User: The target is an iron-sulfur binding protein from Methanobacterium.

Target sequence: MTSKGQKTCSDTNSAGVSDPMRIRAHHLLCMQGFQGYGYTKDFALHMLKVVDHIINNPLCELDIITGCDEICMHCPHKVGEICYKKPHADENIKKMDLTVLEKLGMLEGSKVKAGKIFEEVNQSFKTREDAREVCGNCLWLDKCLWFMRKPI

Starting minibinder: DREIEREIERVIREVARRGYNVAILIEDEETGQLYILVFLIDFSLSLDEIAREFIETVREFLRLVIRSRRAHRSARRQILRGLREIARRQ

Predicted complex (target, then binder):
Amino acid sequence: MTSKGQKTCSDTNSAGVSDPMRIRAHHLLCMQGFQGYGYTKDFALHMLKVVDHIINNPLCELDIITGCDEICMHCPHKVGEICYKKPHADENIKKMDLTVLEKLGMLEGSKVKAGKIFEEVNQSFKTREDAREVCGNCLWLDKCLWFMRKPI
Amino acid sequence: DREIEREIERVIREVARRGYNVAILIEDEETGQLYILVFLIDFSLSLDEIAREFIETVREFLRLVIRSRRAHRSARRQILRGLREIARRQ
Repeated sequence: MTSKGQKTCSDTNSAGVSDPMRIRAHHLLCMQGFQGYGYTKDFALHMLKVVDHIINNPLCELDIITGCDEICMHCPHKVGEICYKKPHADENIKKMDLTVLEKLGMLEGSKVKAGKIFEEVNQSFKTREDAREVCGNCLWLDKCLWFMRKPI
Repeated sequence: DREIEREIERVIREVARRGYNVAILIEDEETGQLYILVFLIDFSLSLDEIAREFIETVREFLRLVIRSRRAHRSARRQILRGLREIARRQ
């Protein structure tokens, strides 16, 4: 439990951590720019907990997927396995996931170490044009500070 | 306020020097809306560049929060005015 004790991902069962944690691909971008608009306080806090987990458990693996993930369990727009925010929203979200996987050079179900994932994402999406391939139709793009801080 | 920005700059430099990332949370007590800024520091950058990016990001974050709160307050005022009209007819 402690440093005899050094905490590792293999020793984290008592901490309640899924190993690997399932993260849909486009959430790797959205976690960095999420600000809470249009979502409940509970969802916003859950998103922050997921980000905090990834940062604080760098040796843990993430399972990069194109379906409902650790974040979706609190999403106010999800009904069952379907996003109903807009017509065809679920299809569009899967297209976003597939585009992210392509840009990262990964296949669905790839496992990656948590400690470098945000760095890898930011290296693959350096400009607004890079990010627009995924986020071009996002409802929150004009508020997303991760996107807006990128060079044109 | 420039004095506040200088203090924020001093804090972010210390935070970055110590190897921490930053999250800022603002809760609107009237609506319960939570606004979050996650700032993941690129530790390969100089402290000057980290500080500049942080300050610019915080400025825009606050601008967006203020804009959102003004919209909420305007809607709330319209609802309260309507309720007072209904109550006055009693």

All structures and binding changes here are a computer model's predictions, not measurements.

The first candidate is N21→V/S68→Y. These binder loop residues graze the target's I55 and Y37, respectively. What happens?

Expert: Computed binding goes down sharply, and the binder can no longer be placed reliably on the target. No contacts are available to explain why, and neither swap can be singled out. The starting design remains the parent.

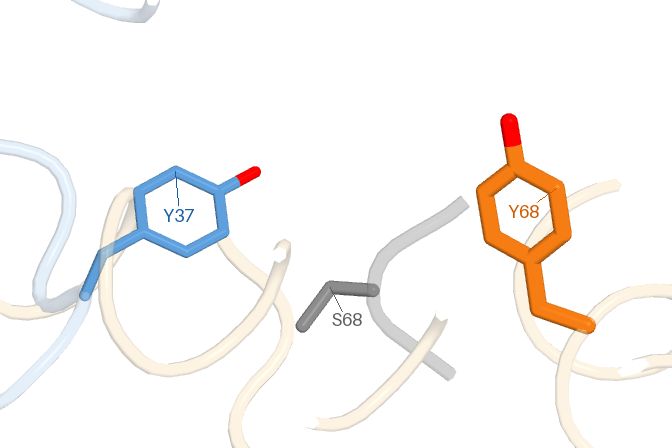
S68→Y near target Y37, overlaid on the parent's pose, with the old side chain gray, the new one orange and target residues blue. Each close-up shows one of several predicted models, with close polar atoms joined by dashes; the description keeps to bonds found in a majority of the models.

User: What about L64→N/S68→V? Binder L64 lies against target K143 and L145 and hydrogen-bonds through its backbone to Y37, which S68 skims.

Expert: The pair is predicted to be tolerated, without gain. N64 hydrogen-bonds to target Q35 and the K143 backbone, while V68 meets Y37 and K143. Contacts lost elsewhere with target L145 and M148 may offset this. The parent stays.

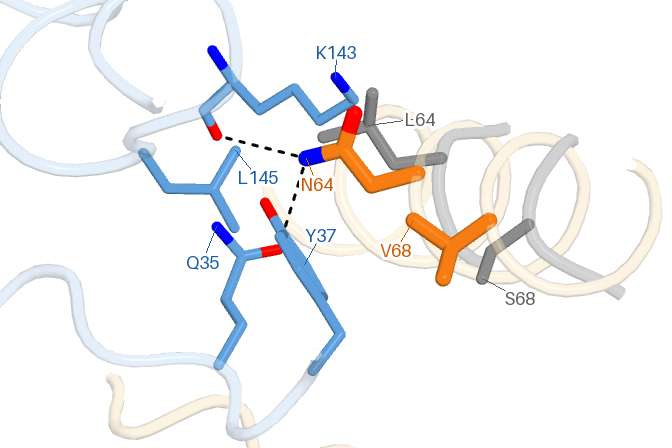
L64→N/S68→V with target Q35, Y37, K143 and L145.

User: And A23→M/E60→L? A23, on the binder's first strand, just reaches target L48. E60, on its second helix, rests against target L145 and M148.

Expert: This candidate is predicted to bind more tightly and becomes the parent. The pose shifts, and M23 spans target L48, V51, D52 and I55, although binder E27 loses its salt bridge to target K41. L60 keeps glutamate's nonpolar partners, which probably suit leucine better than a charge. Either swap, or both, could be responsible.

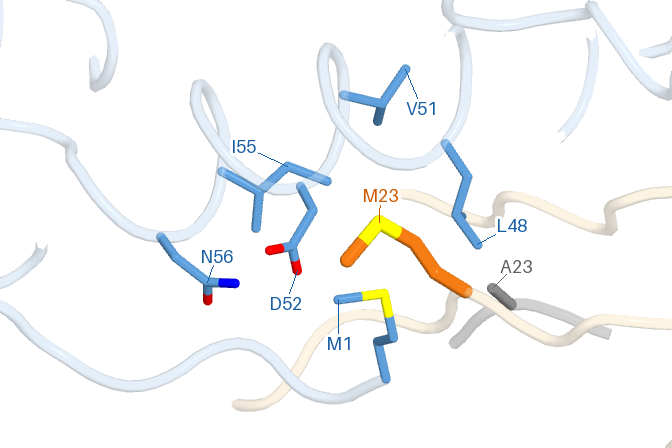
A23→M with target L48, V51, D52 and I55.

User: How does F39→T/R67→Y fare? F39, on the binder's second strand, leans on target R149, and loop residue R67 sits near the like-charged target K143.

Expert: The modelled interface deteriorates badly, so both swaps are dropped. Neither new residue holds a steady target contact, and the backbone hydrogen bond between binder I36 and target Q35 disappears. Losing an aromatic face against arginine may cost more than relieving the charge repulsion returns.

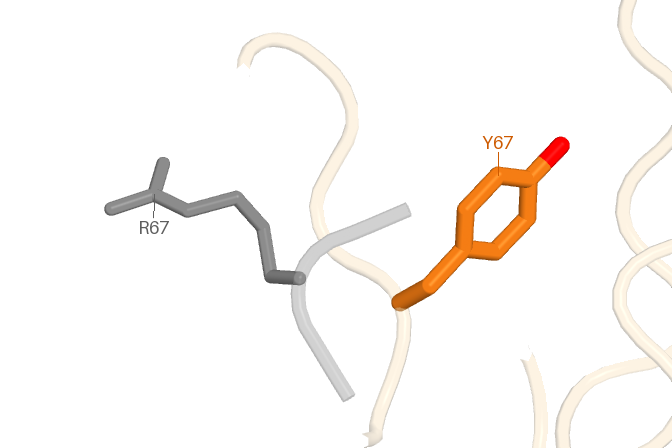
R67→Y, with the parent overlaid on the new pose and no target residue near enough to draw.

User: Next is M23→P/L37→F. Binder M23 covers target L48, V51, D52 and I55, while L37, on the second strand, only brushes target L145.

Expert: Computed binding goes up, and both swaps enter the parent. F37 settles against target L145, and P23 retains D52 and I55. Binder N21 gains hydrogen bonds with target I55 and N56, though binder I36 loses its backbone bond to target Q35. The ring's longer reach may help, as may proline restraining the backbone near N21, but their effects cannot be separated.

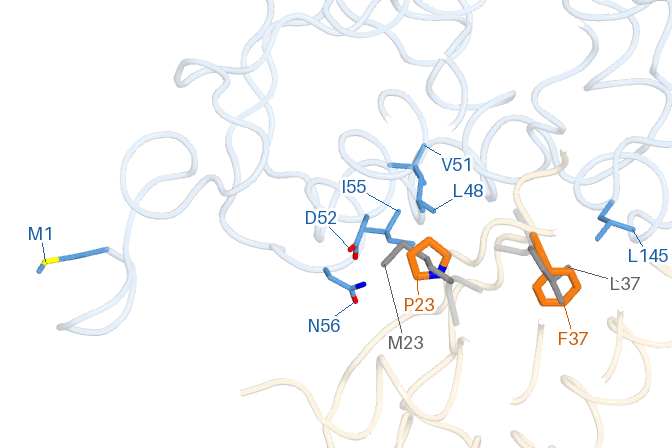
M23→P/L37→F with target L48, V51, D52, I55, N56 and L145.

User: What does L34→M/T57→H do? Binder strand residue L34 touches target K41 and A44, and helix residue T57 touches target R149.

Expert: Computed binding holds level, and the parent is kept. M34 retains only A44, while H57 contacts target L145 and hydrogen-bonds to R149. Binder F37 loses L145, so the gains and losses may cancel.

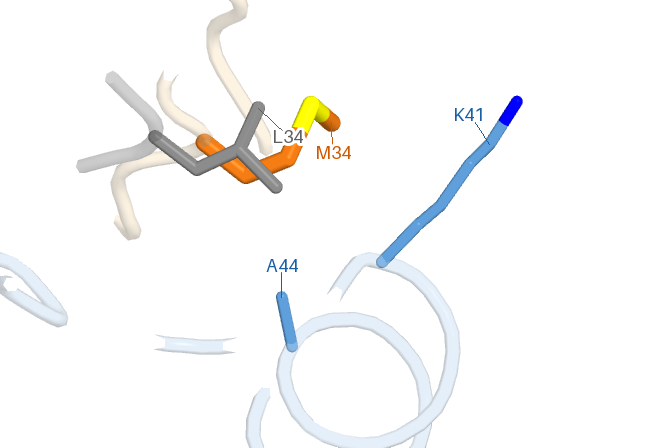
L34→M with target K41 and A44.

User: Consider F39→Y/E53→L. Binder F39 lies against target R149, and E53, on the second helix, forms a salt bridge with that arginine.

Expert: The swaps are predicted to be harmless but no better, and are not kept. Y39 stays against R149, whereas L53 has no lasting target contact. This suggests that the salt bridge is dispensable while an aromatic ring remains.

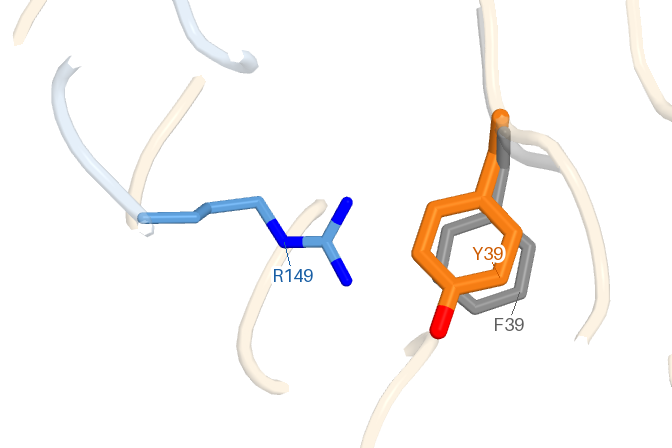
F39→Y with target R149.

User: And L60→F/V65→F, both on the second helix? L60 contacts target L145, and V65 lightly touches target Q35 and K143.

Expert: Predicted binding hardly moves, so the parent stands. F60 reaches target L145, M148 and R149, and F65 meets K143 and L145. New backbone hydrogen bonds also form with target F34 and G36, while binder L40 loses target Q32. The contacts don't explain why no gain follows.

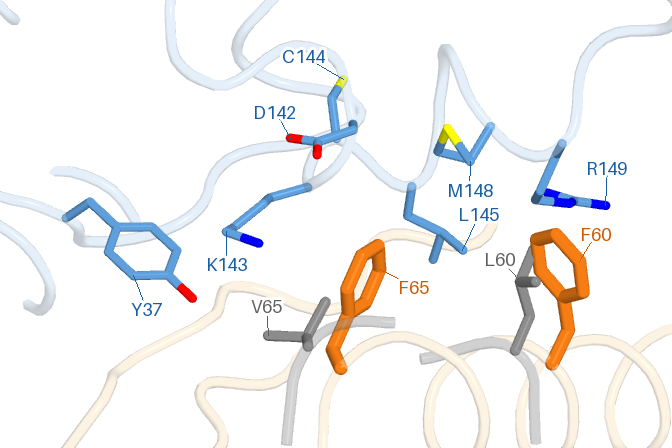
L60→F/V65→F with target K143, L145, M148 and R149.

User: What of N21→H/L34→E? Binder N21 touches target I55 and hydrogen-bonds with its backbone and with N56. L34 sits against target K41 and A44.

Expert: The modelled interface is about as good as before, and neither swap is adopted. H21 loses the hydrogen bond to I55 but still touches it and keeps its own backbone bond to N56. E34 contacts only K41. Apparently enough of the original arrangement survives.

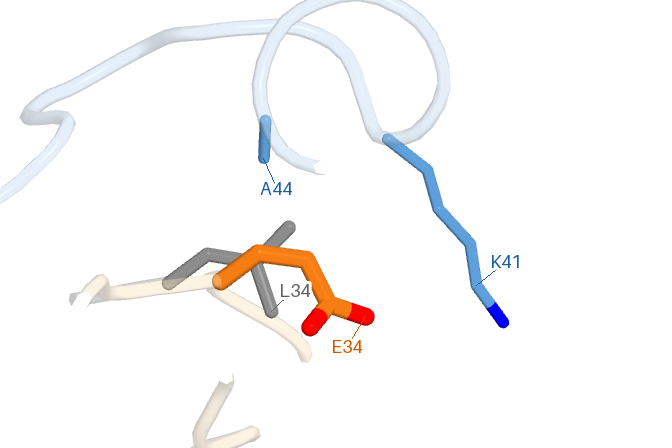
L34→E with target K41 and A44.

User: How about Y20→L/P23→S? Binder loop residue Y20 rests on target N56, and P23 on target D52 and I55.

Expert: These are predicted to be tolerated, leaving the parent in place. L20 still meets N56, and S23 trades the I55 contact for a hydrogen bond to D52. That bond may compensate, and proline does not appear essential.

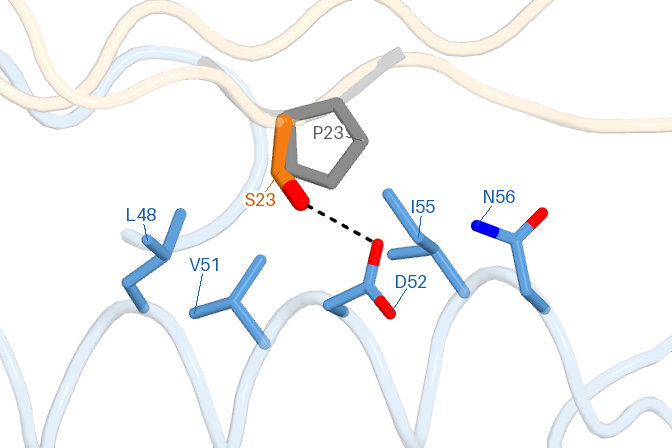
P23→S with target L48, V51, D52, I55 and N56.

User: Now P23→Y/L60→A, where binder P23 touches target D52 and I55, and L60 touches target L145.

Expert: The candidate is predicted to bind far more weakly and is discarded. Y23 keeps its neighbours, adds target L48 and hydrogen-bonds to D52, but A60 scarcely reaches L145. Lost nonpolar coverage at 60 is a plausible cause, since phenylalanine is tolerated there, though tyrosine's bulk at 23 could contribute.

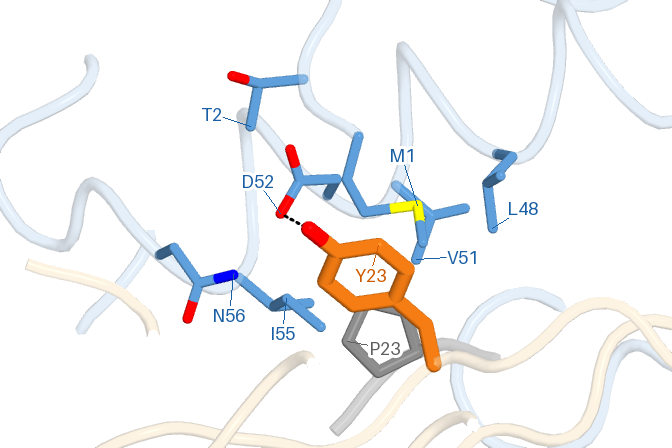
P23→Y with target L48, V51, D52, I55 and N56.

User: What follows from I24→L/F61→H? Binder strand residue I24 grazes target L48, and helix residue F61 lies on target L145.

Expert: There is little change in computed binding, and the parent stays. L24 remains marginal, and H61 keeps the L145 contact, which binder T57 and L64 now share. Their added coverage may make up for the more polar ring.

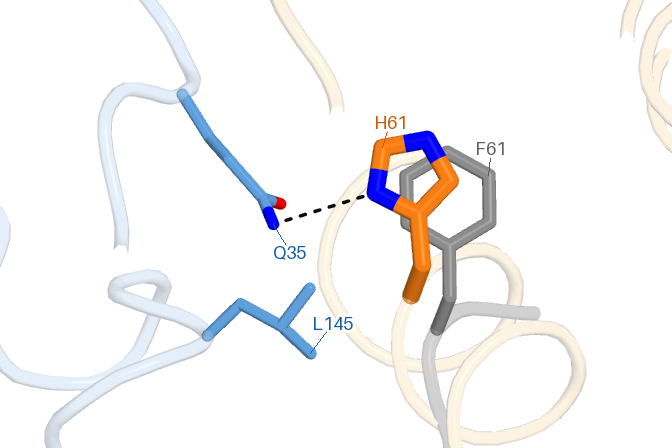
F61→H with target Q35 and L145.

User: And Y35→L/R89→K? Binder Y35, on the second strand, contacts target Q35 and Y37. Loop residue R89 forms a salt bridge with target D52.

Expert: The pair is predicted to be harmless, with no advantage to carry forward. L35 has the same partners and K89 preserves the salt bridge, so each replacement probably does much the same job.

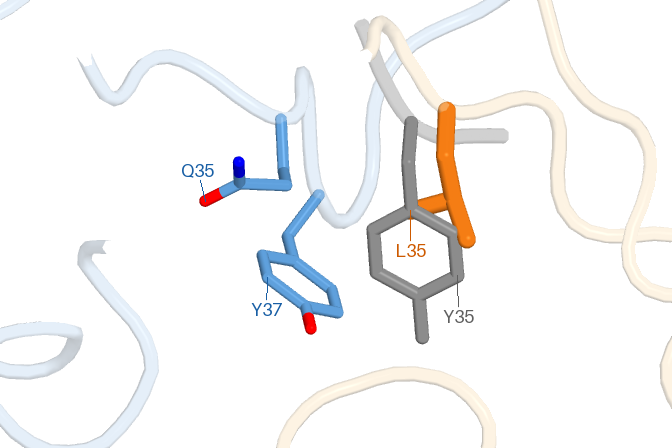
Y35→L with target Q35 and Y37.

User: What about L34→D/R89→F? Binder L34 touches target K41 and A44, and R89 pairs with target D52.

Expert: Computed binding stays about the same, as does the parent. D34 forms a salt bridge with K41 but loses A44, while F89 finds no stable partner. One salt bridge may replace the other, or neither may matter much.

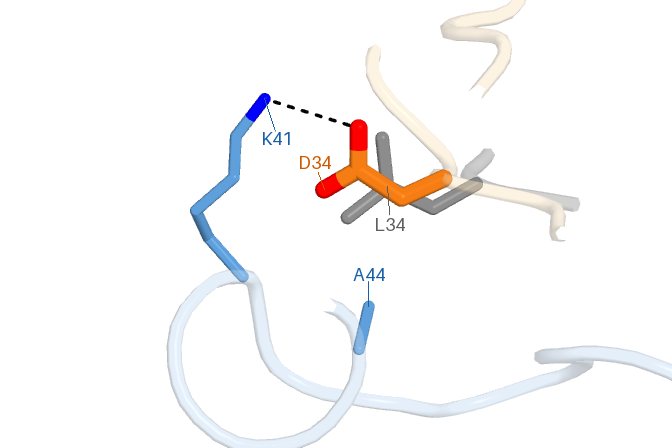
L34→D with target K41 and A44.

User: How does L34→F/E53→R do? Again binder L34 starts against target K41 and A44, while E53 pairs with target R149.

Expert: The modelled interface neither improves nor deteriorates appreciably, so the parent is retained. The new phenylalanine touches K41, and R53 makes no persistent target contact. Tolerance of even a charge reversal again suggests that the R149 salt bridge contributes little.

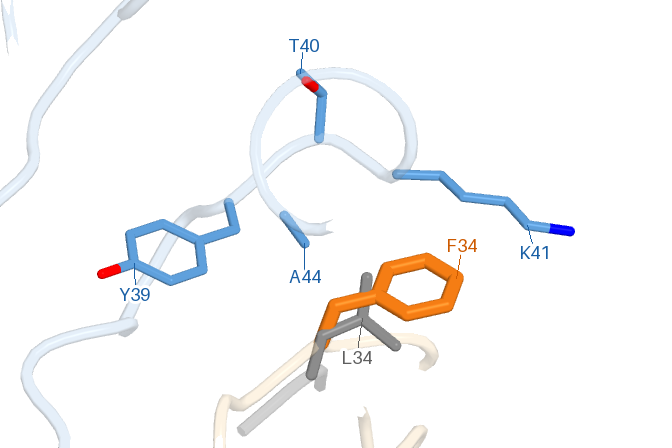
L34→F with target Y39, T40, K41 and A44.

User: And P23→M/F39→A? Binder P23 sits against target D52 and I55, and F39 against target R149.

Expert: This combination is predicted to be very damaging and is not kept. M23 contacts target L48, V51 and D52, but A39 loses R149, and binder N21 loses its hydrogen bonds to target I55 and N56. The missing ring is a likely cause, consistent with threonine and tyrosine at 39, although the lost loop bonds may also matter.

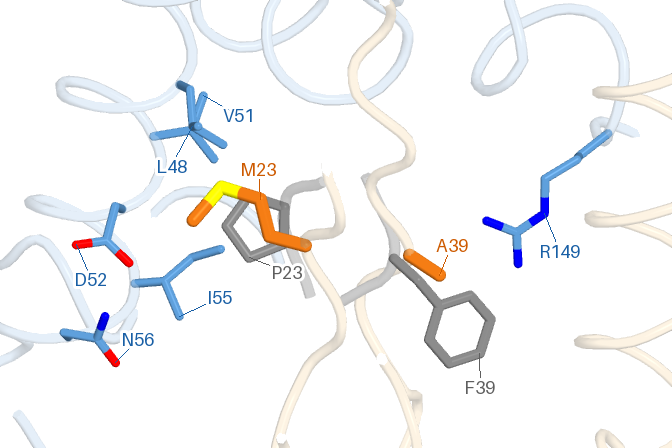
P23→M/F39→A with target L48, V51, D52, I55, N56 and R149.

User: Which design is best overall, and what does this target want from a binder?

Expert: The best design carries A23→P/L37→F/E60→L and is predicted to bind far more tightly than the start.

Final sequence: DREIEREIERVIREVARRGYNVPILIEDEETGQLYIFVFLIDFSLSLDEIAREFIETVRLFLRLVIRSRRAHRSARRQILRGLREIARRQ

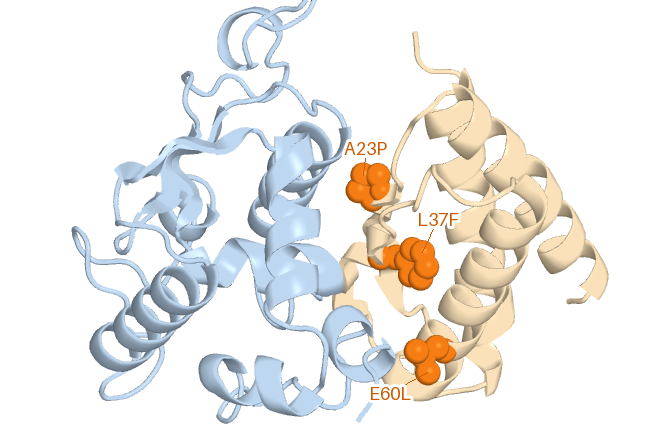
The final complex, with the target pale blue, the binder pale orange and side chains that differ from the start as orange spheres.

The predictions favor substantial nonpolar side chains around target L145, supplied by binder F37, L60 and F61, and an aromatic ring at binder 39 against target R149. Leucine or phenylalanine suits 60, histidine is tolerated at 61, and tyrosine can serve at 39. Near target D52, I55 and N56, they favor proline or serine at binder 23, with asparagine or histidine at 21. Binder I36, V38 and L40 add nonpolar contacts, but no candidate tests them.

Binder 34 accepts nonpolar, aromatic and acidic side chains, and the salt bridges from binder E53 and R89 each appear optional. Extra contacts alone do not guarantee better computed binding.

The predictions argue against shrinking 39 to alanine or threonine, shrinking 60 to alanine, and combining valine at 21 with tyrosine at 68. Because every candidate pairs its swaps, these position preferences remain inferences, with the best support for keeping a ring at 39 against target R149.